# Reading a minibinder's interface with PhoE, one edit at a time

The target is the broad specificity phosphatase PhoE from Actinoplanes.

Target sequence: MPQDPEELLADWQWRVQRQTETTQELSRRMQQVTASAESRDGDVAVTVDHAGGLSGLTLTDEAMRLAPDDLARLIMATSRRAQSRLSDEMADLVKGMFGADSATTSFVAGTYADRFPAQPSDGHEGRGR

Starting binder sequence: PSFELLKKIIQVEAIVEGTEDLTLLVDEEGYDAIMKNLSRISDLVAEGDPANDPEIDRLVREIEGHLAKVEEKLKALPQ

Here is the predicted structure of the unmutated complex.
Amino acid sequence: MPQDPEELLADWQWRVQRQTETTQELSRRMQQVTASAESRDGDVAVTVDHAGGLSGLTLTDEAMRLAPDDLARLIMATSRRAQSRLSDEMADLVKGMFGADSATTSFVAGTYADRFPAQPSDGHEGRGR
Amino acid sequence: PSFELLKKIIQVEAIVEGTEDLTLLVDEEGYDAIMKNLSRISDLVAEGDPANDPEIDRLVREIEGHLAKVEEKLKALPQ
């Protein structure tokens, strides 16, 4: 329905303000997100921050009994699972604010999924793509 | 991209997404430019190279420029 110019301007300004406030809130919530994962036996636990960086690592006495190469592979696999969970959390956050079908949701969720690909429930599959 | 740049991208994406009548508020060339820049930003973000940040920032600023002109156009409409 056509509107007079003053109403069109006010509507535009209100739309911009509303979207700005929503994206600022999304950004604040994104900065607070962390994600964690554990190895199958709980020997390794990893926490990552909103950028996917390692922010926590816990090793049990049982983990320290692994051969060094096995421990290193387990830490790396667990880290990738934590990063995959981060991507899932970010997707859920943006879906909750913008809806599942929004282009904004697709962009944010896609960005994180590309950087932190889905991981298989056990093992090293799903790296990249 | 840096998180500060990602925030800018999200903001322009949200304004474009939330404005169903954007083609009526910008001319066809302005709308095409916005959409072209959003597509290019998506490609550059997918590369994951921090060296792309200045180019992404430039593309975002161009979109911001087109969106800023909407207010000017609406102020100029005859009463």

Every structure here is predicted, and every change in binding is a computational model's judgment of that structure, not a measurement.

## The binder's first and third helices

Q: What does I9L, in the binder's first helix, do?

A: It is expected to reduce affinity. Both side chains rest against the target's Phe107, but with leucine the binder's Phe3, Leu67 and Glu71 each lose a contact. Leucine and isoleucine differ only in branching, so shape here may affect how the whole binder sits. The starting design remains the parent sequence, on which the next edit is made.

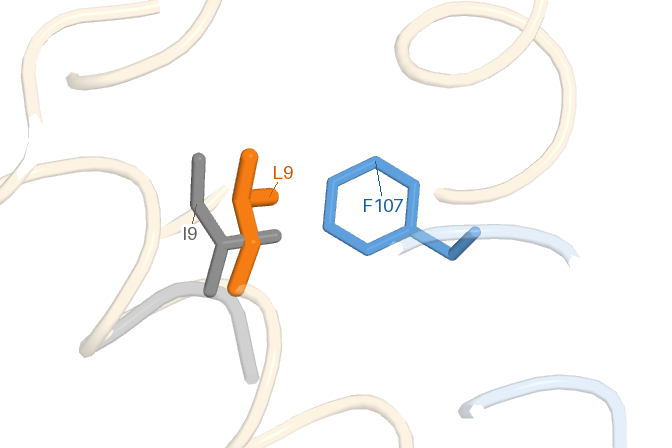
I9L beside target Phe107, with the old side chain in gray, the new one in orange and the target in blue. Each close-up shows one of several predicted models, with close polar atoms joined by dashes; some don't hold up in repeat predictions, and the text doesn't count them.

Q: How does the charge reversal E71R fare in the third helix?

A: The result is a large predicted loss, and the edit is dropped. Glu71 hydrogen-bonds to the target's Gln13 and lies against its Leu9. Arginine gives up both for target Trp12. Its side chain cannot accept a hydrogen bond as a carboxylate does, which may account for part of the cost.

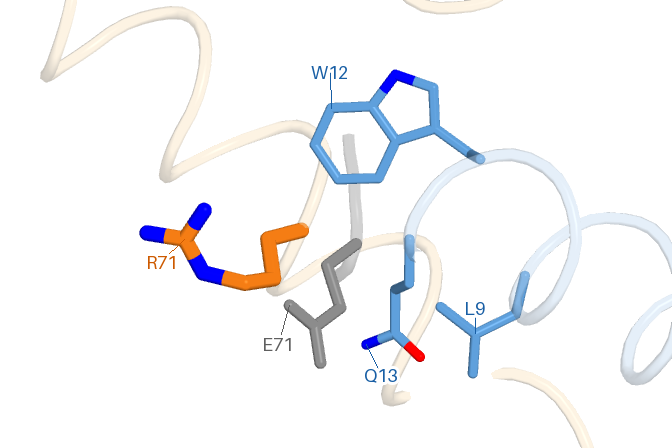
E71R with target Leu9, Trp12 and Gln13.

Q: What follows from E13H, back in the first helix?

A: A predicted gain, so E13H enters the parent sequence. Glu13 only grazes target Ala103 and Thr104, whereas histidine settles against Phe107. The binder's Leu6 also picks up target Tyr112, and its Ala14 meets target Gln19. A largely neutral ring probably suits the aromatic surface of Phe107 better than a charged carboxylate does.

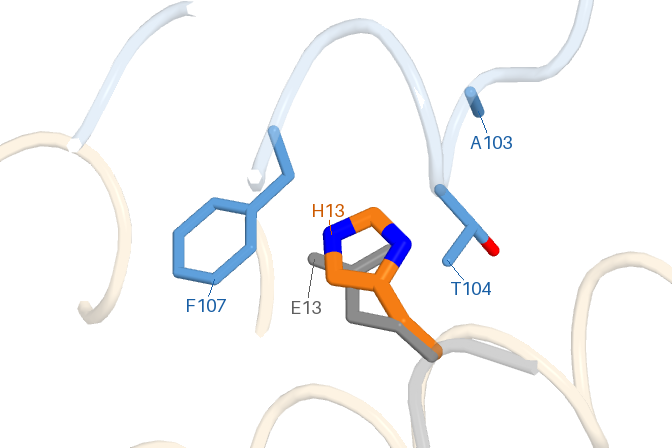
E13H with target Ala103, Thr104 and Phe107.

Q: A14W puts a much larger side chain next door. What happens?

A: Predicted affinity hardly moves, and alanine stays. Ala14 already touches target Gln19 and Phe98. Tryptophan keeps both, hydrogen-bonds to Gln19 and reaches the target's Thr23 and Thr104. Meanwhile, binder Thr19 and Leu67 lose hold of target Trp12, so losses at one end of the interface may cancel gains at the other.

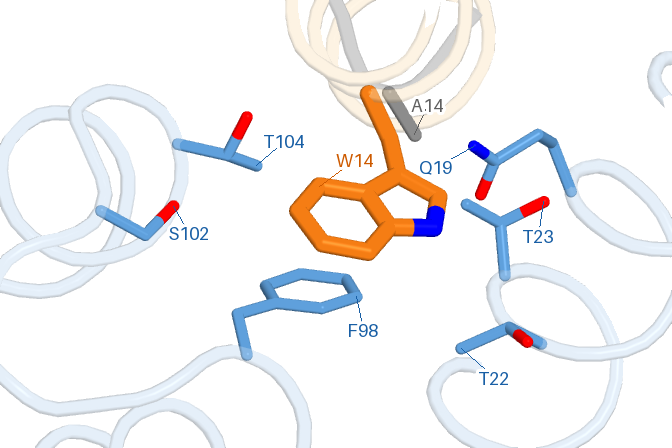
A14W among target residues including Gln19, Thr23, Phe98 and Thr104.

## The second helix and the binder's N-terminal stretch

Q: What is the effect of A46I, in the second helix?

A: Affinity is expected to fall, so the parent sequence stands. Ala46 sits just within reach of target Asp114, and isoleucine finds no lasting partner. Farther off, binder Leu6 and Ile10 lose target Tyr112 and Leu26, respectively. The local contacts do not explain why.

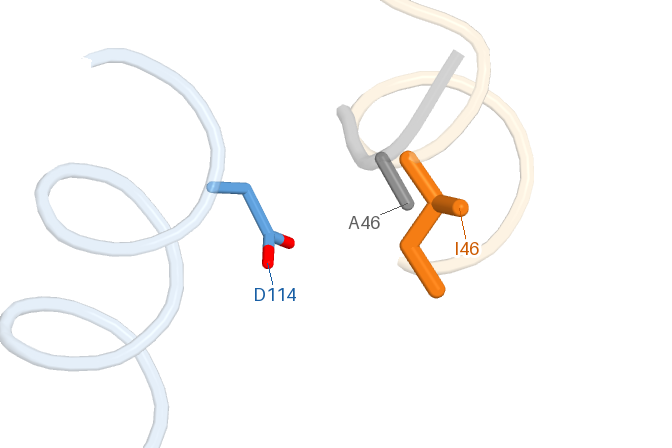
A46I near target Asp114.

Q: How does the first helix respond to Q11R?

A: This edit is expected to enhance affinity and is carried forward. Arginine preserves the hydrogen bond that Gln11 makes to target Thr20 and also lies against that residue, while binder Ile15 gains contact with target Gln19. The longer side chain plausibly adds buried surface without sacrificing the polar link.

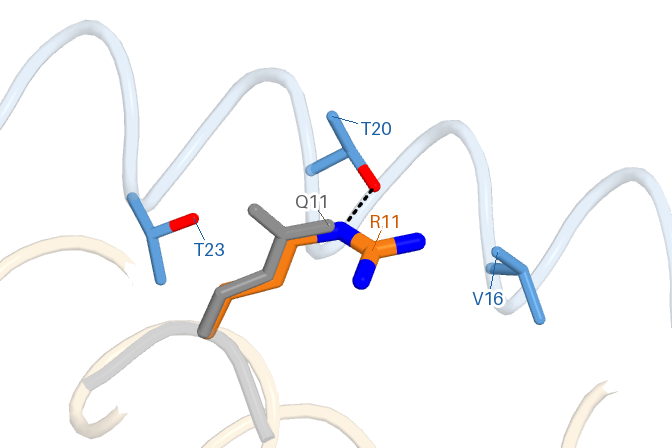
Q11R with target Val16, Thr20 and Thr23.

Q: And I10N, one position earlier?

A: It brings a predicted loss and is set aside. Ile10 nestles among the target's Thr23, Leu26, Met30 and Val108, and asparagine retains only Thr23. This patch is mostly hydrophobic, so a polar amide probably fills it poorly and gets little in return for shedding its water.

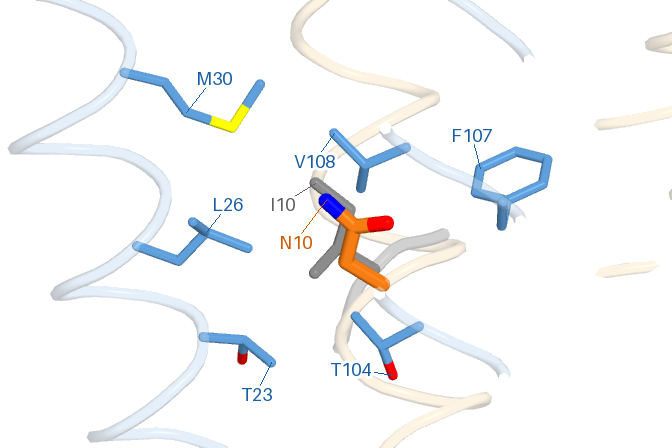
I10N among target residues including Thr23, Leu26, Met30 and Val108.

Q: What does P1M do at the binder's N-terminus?

A: Expected affinity is essentially unchanged, and proline remains. Pro1 only brushes target Arg115, and methionine makes no stable contact. A longer hydrophobic side chain seems to find nothing to rest on at this tip of the chain.

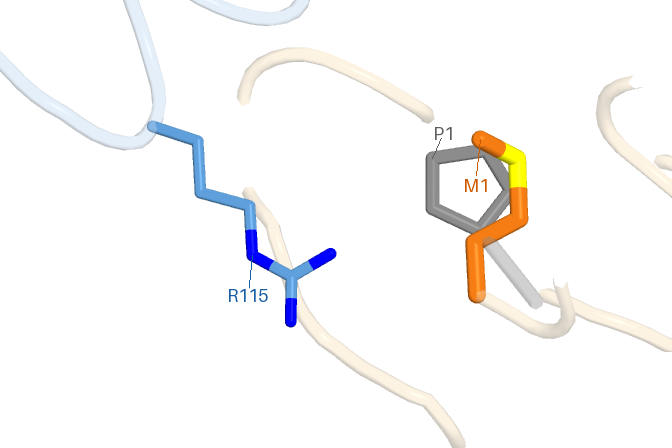
P1M near target Arg115.

## Around the target's N-terminal helix

Q: What comes of T23I, farther along the binder's first helix?

A: The model predicts a gain, and T23I joins the parent sequence. The binder's Thr23 has no steady partner, but isoleucine reaches target Trp12. Trading a hydroxyl for hydrocarbon likely suits that broad indole ring.

The surroundings shift too. Binder Leu22 takes over from Leu25 against Trp12, and the backbones of binder Ala14 and Gly18 form hydrogen bonds to target Gln19 and Arg15, although binder Arg11 and Ile15 lose some packing.

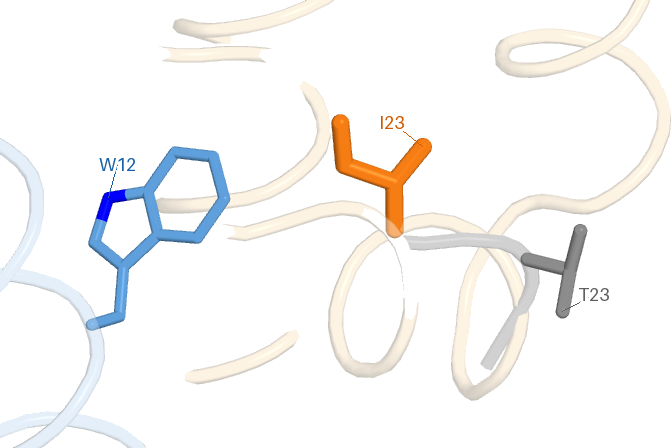
T23I beside target Trp12, with the old binder superimposed on the new pose.

Q: How does the neighboring edit L22F compare with the parent sequence?

A: The two are about level in predicted affinity, so leucine stays. Leu22 contacts target Trp12 and Arg15, and phenylalanine extends that footprint to Leu8 and Asp11, while binder Ala14 loses its packing against target Gln19. Touching more residues does not necessarily make a better interface.

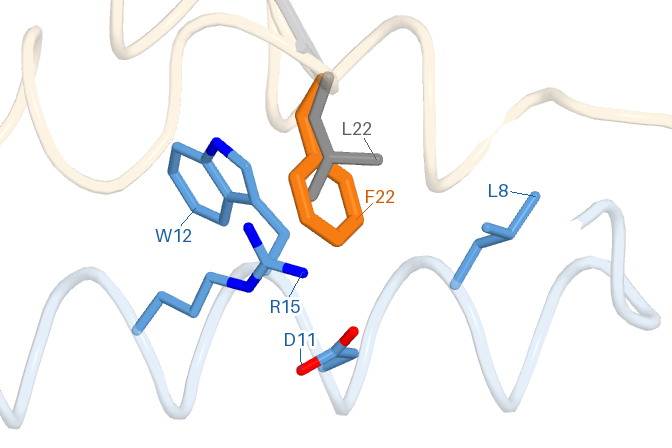
L22F with target Leu8, Asp11, Trp12 and Arg15.

Q: What about Q79N, at the binder's C-terminus?

A: No real change in affinity is expected, and the edit is not kept. Gln79 skims target Pro5 and Glu6, and the shorter asparagine skims only Pro5. Neither amide appears engaged enough for its length to matter.

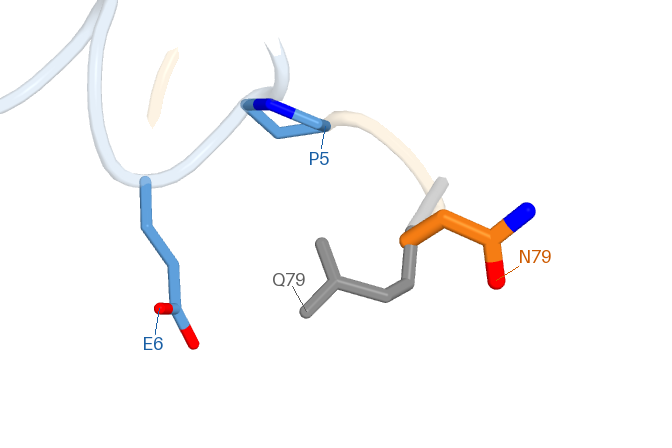
Q79N near target Pro5 and Glu6.

Q: L74F brings an aromatic ring into the third helix. What is the result?

A: The prediction is neutral, leaving Leu74 in place. Leucine lies against target Leu9 and Trp12, and phenylalanine holds both while adding Leu8. Either side chain seems to cover this hydrophobic stretch adequately.

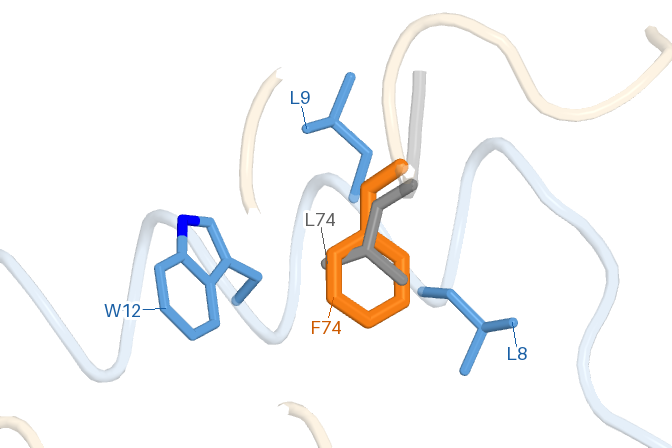
L74F with target Leu8, Leu9 and Trp12.

Q: One helical turn earlier, what does V70I do?

A: Predicted affinity holds steady, and valine is retained. Both residues lean on target Trp12, and isoleucine's additional carbon finds no new partner. The position appears to accept either of these branched hydrophobic side chains.

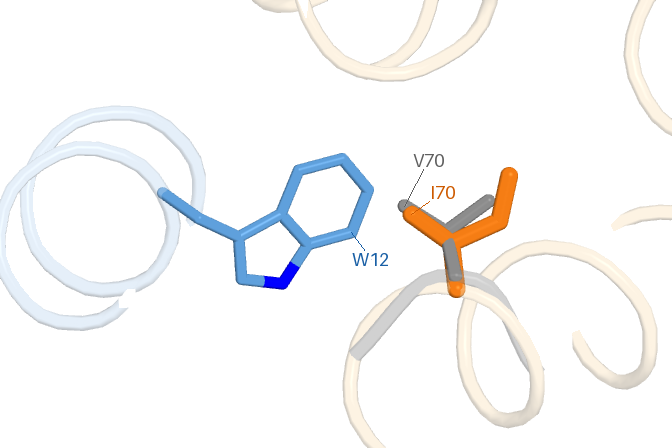
V70I beside target Trp12.

## The middle of the first helix and the interface's edges

Q: What happens with E17V, midway along the first helix?

A: It is expected to reduce affinity and goes no further. Glu17 hydrogen-bonds to target Ser102 and Thr104 and to the backbone of Ala103 and Thr104, where a target helix begins. Exposed backbone NH groups at a helix start are natural partners for a carboxylate. Valine's side chain can make none of these bonds and merely grazes Ala103, which likely explains the loss.

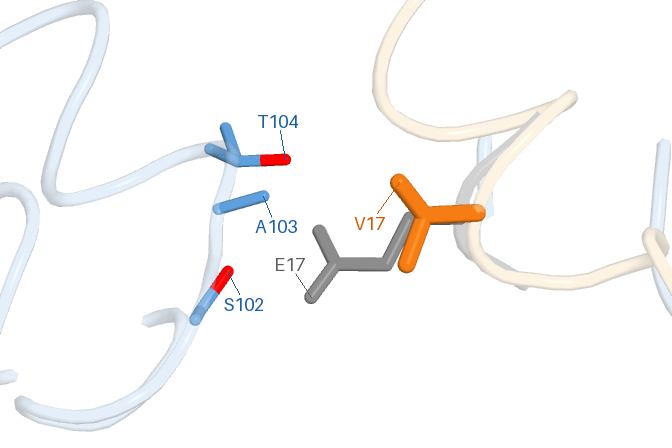
E17V with target Ser102, Ala103 and Thr104.

Q: How does E17K fare at the same position?

A: This is also a predicted loss, so Glu17 stays. Lysine reaches target Ala103 but makes none of glutamate's hydrogen bonds. As with valine, the bonds from binder Arg11 and Ala14 to the target also disappear. Together, the two trials suggest that this site needs a hydrogen-bond acceptor, and that length and polarity alone are insufficient.

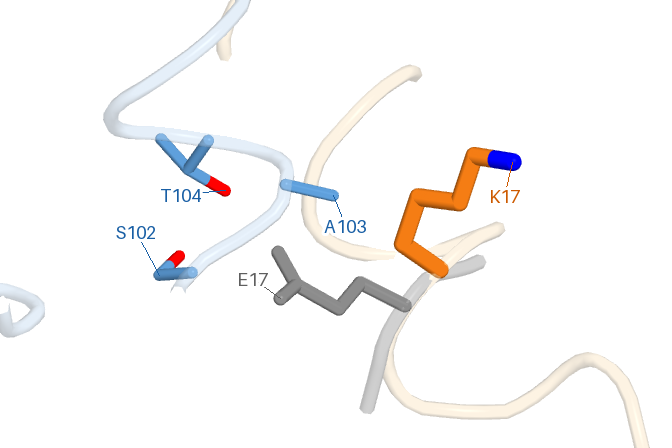
E17K with target Ser102, Ala103 and Thr104.

Q: What does L77R do in the binder's C-terminal loop?

A: It makes little difference to expected affinity and is not adopted. Leu77 rests on target Pro5, whereas arginine has no consistent partner, and binder Arg11 loses its hydrogen bond to target Thr20. The contacts do not show why these losses cost so little.

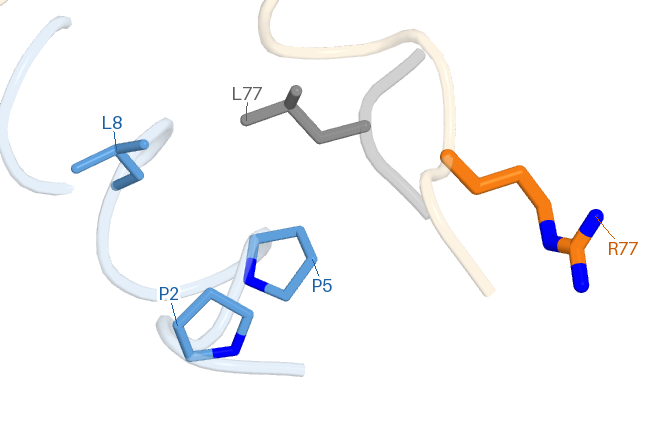
L77R near target Pro2, Pro5 and Leu8.

Q: Returning to the first helix, what is the outcome of A14Q?

A: A loss is predicted, and the parent sequence keeps alanine. Glutamine still touches target Gln19 and Phe98, and it hydrogen-bonds to Gln19 and Thr104. However, binder Leu6 and Glu17 lose packing, and binder Ile10 exchanges target Met30 for Leu26 and Phe107. Bulk alone is an unlikely cause, since tryptophan is tolerated in an earlier parent sequence. This particular rearrangement may cost more than the new bonding returns.

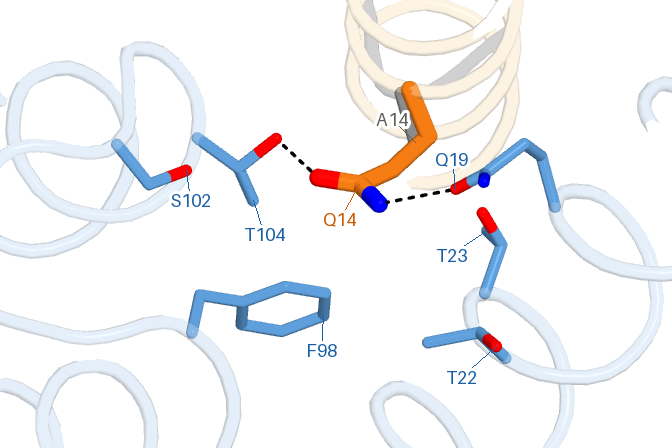
A14Q among target residues including Gln19, Phe98, Ser102 and Thr104.

Q: How does the second helix take A46V?

A: Modelled affinity is much the same, and Ala46 remains. Valine, like alanine, only just reaches target Asp114. Since isoleucine here gives a predicted loss, the position may tolerate a small increase in size, though neither larger residue brings a benefit.

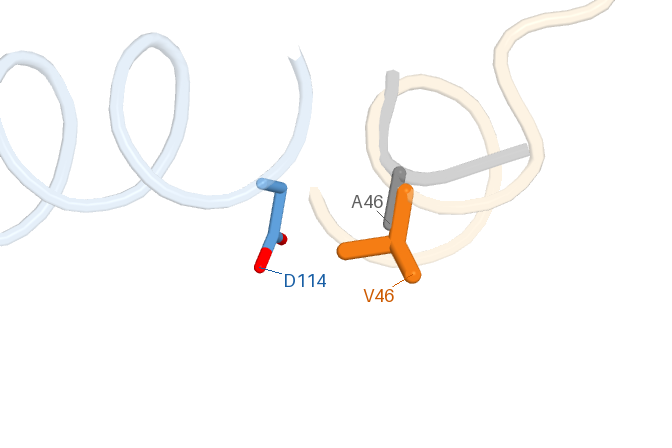
A46V near target Asp114.

Q: L74T puts a smaller, more polar residue in the third helix. What follows?

A: Neither a gain nor a loss is predicted, so the parent sequence is unchanged. Threonine keeps target Leu9, gives up Trp12 and picks up Leu8. With leucine, phenylalanine and threonine all faring alike, binder position 74 looks permissive despite lying in the interface.

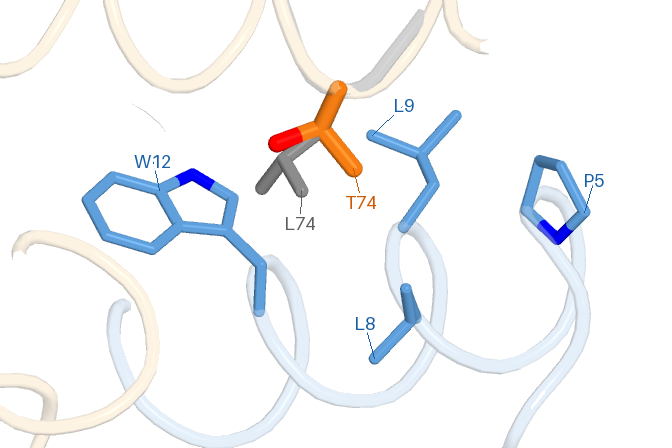
L74T with target Pro5, Leu8, Leu9 and Trp12.

## The interface as a whole

The best design in the series combines E13H, Q11R and T23I, for a large predicted gain in affinity over the starting sequence. Its interface is modelled with confidence.

Final binder sequence: PSFELLKKIIRVHAIVEGTEDLILLVDEEGYDAIMKNLSRISDLVAEGDPANDPEIDRLVREIEGHLAKVEEKLKALPQ

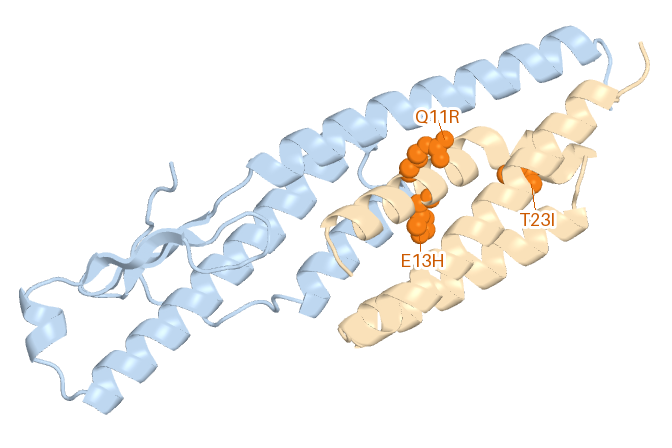
The final complex, with the target in pale blue, the binder in pale orange and the side chains that differ from the start as orange spheres.

The predictions favor a binder whose first helix spans two hydrophobic areas of the target. At the one around target Met30, Phe107 and Val108, they prefer isoleucine at binder positions 9 and 10, and histidine over glutamate at 13. Binder Phe3, Leu6 and Val45 also cover this area, though no trial varies them. At the other, around target Trp12, they prefer hydrophobic isoleucine to threonine at binder position 23. Nearby positions 22, 70 and 74 accept larger hydrophobic residues without a predicted benefit.

The favored polar side chains each have specific partners. Binder Glu17 accepts hydrogen bonds at target Ser102 through Thr104, binder Glu71 pairs with target Gln13, and binder Arg11 reaches target Thr20.

The predictions argue against reversing the charge of either glutamate, replacing Glu17 with valine, or putting a small polar residue at binder position 10. They also disfavor leucine at 9, glutamine at 14 and isoleucine at 46, while the edits tried at the chain ends change little. Overall, they favor side chains that match the chemistry of the surface they face while leaving Ile10's hydrophobic contacts and the two glutamates' hydrogen bonds in place.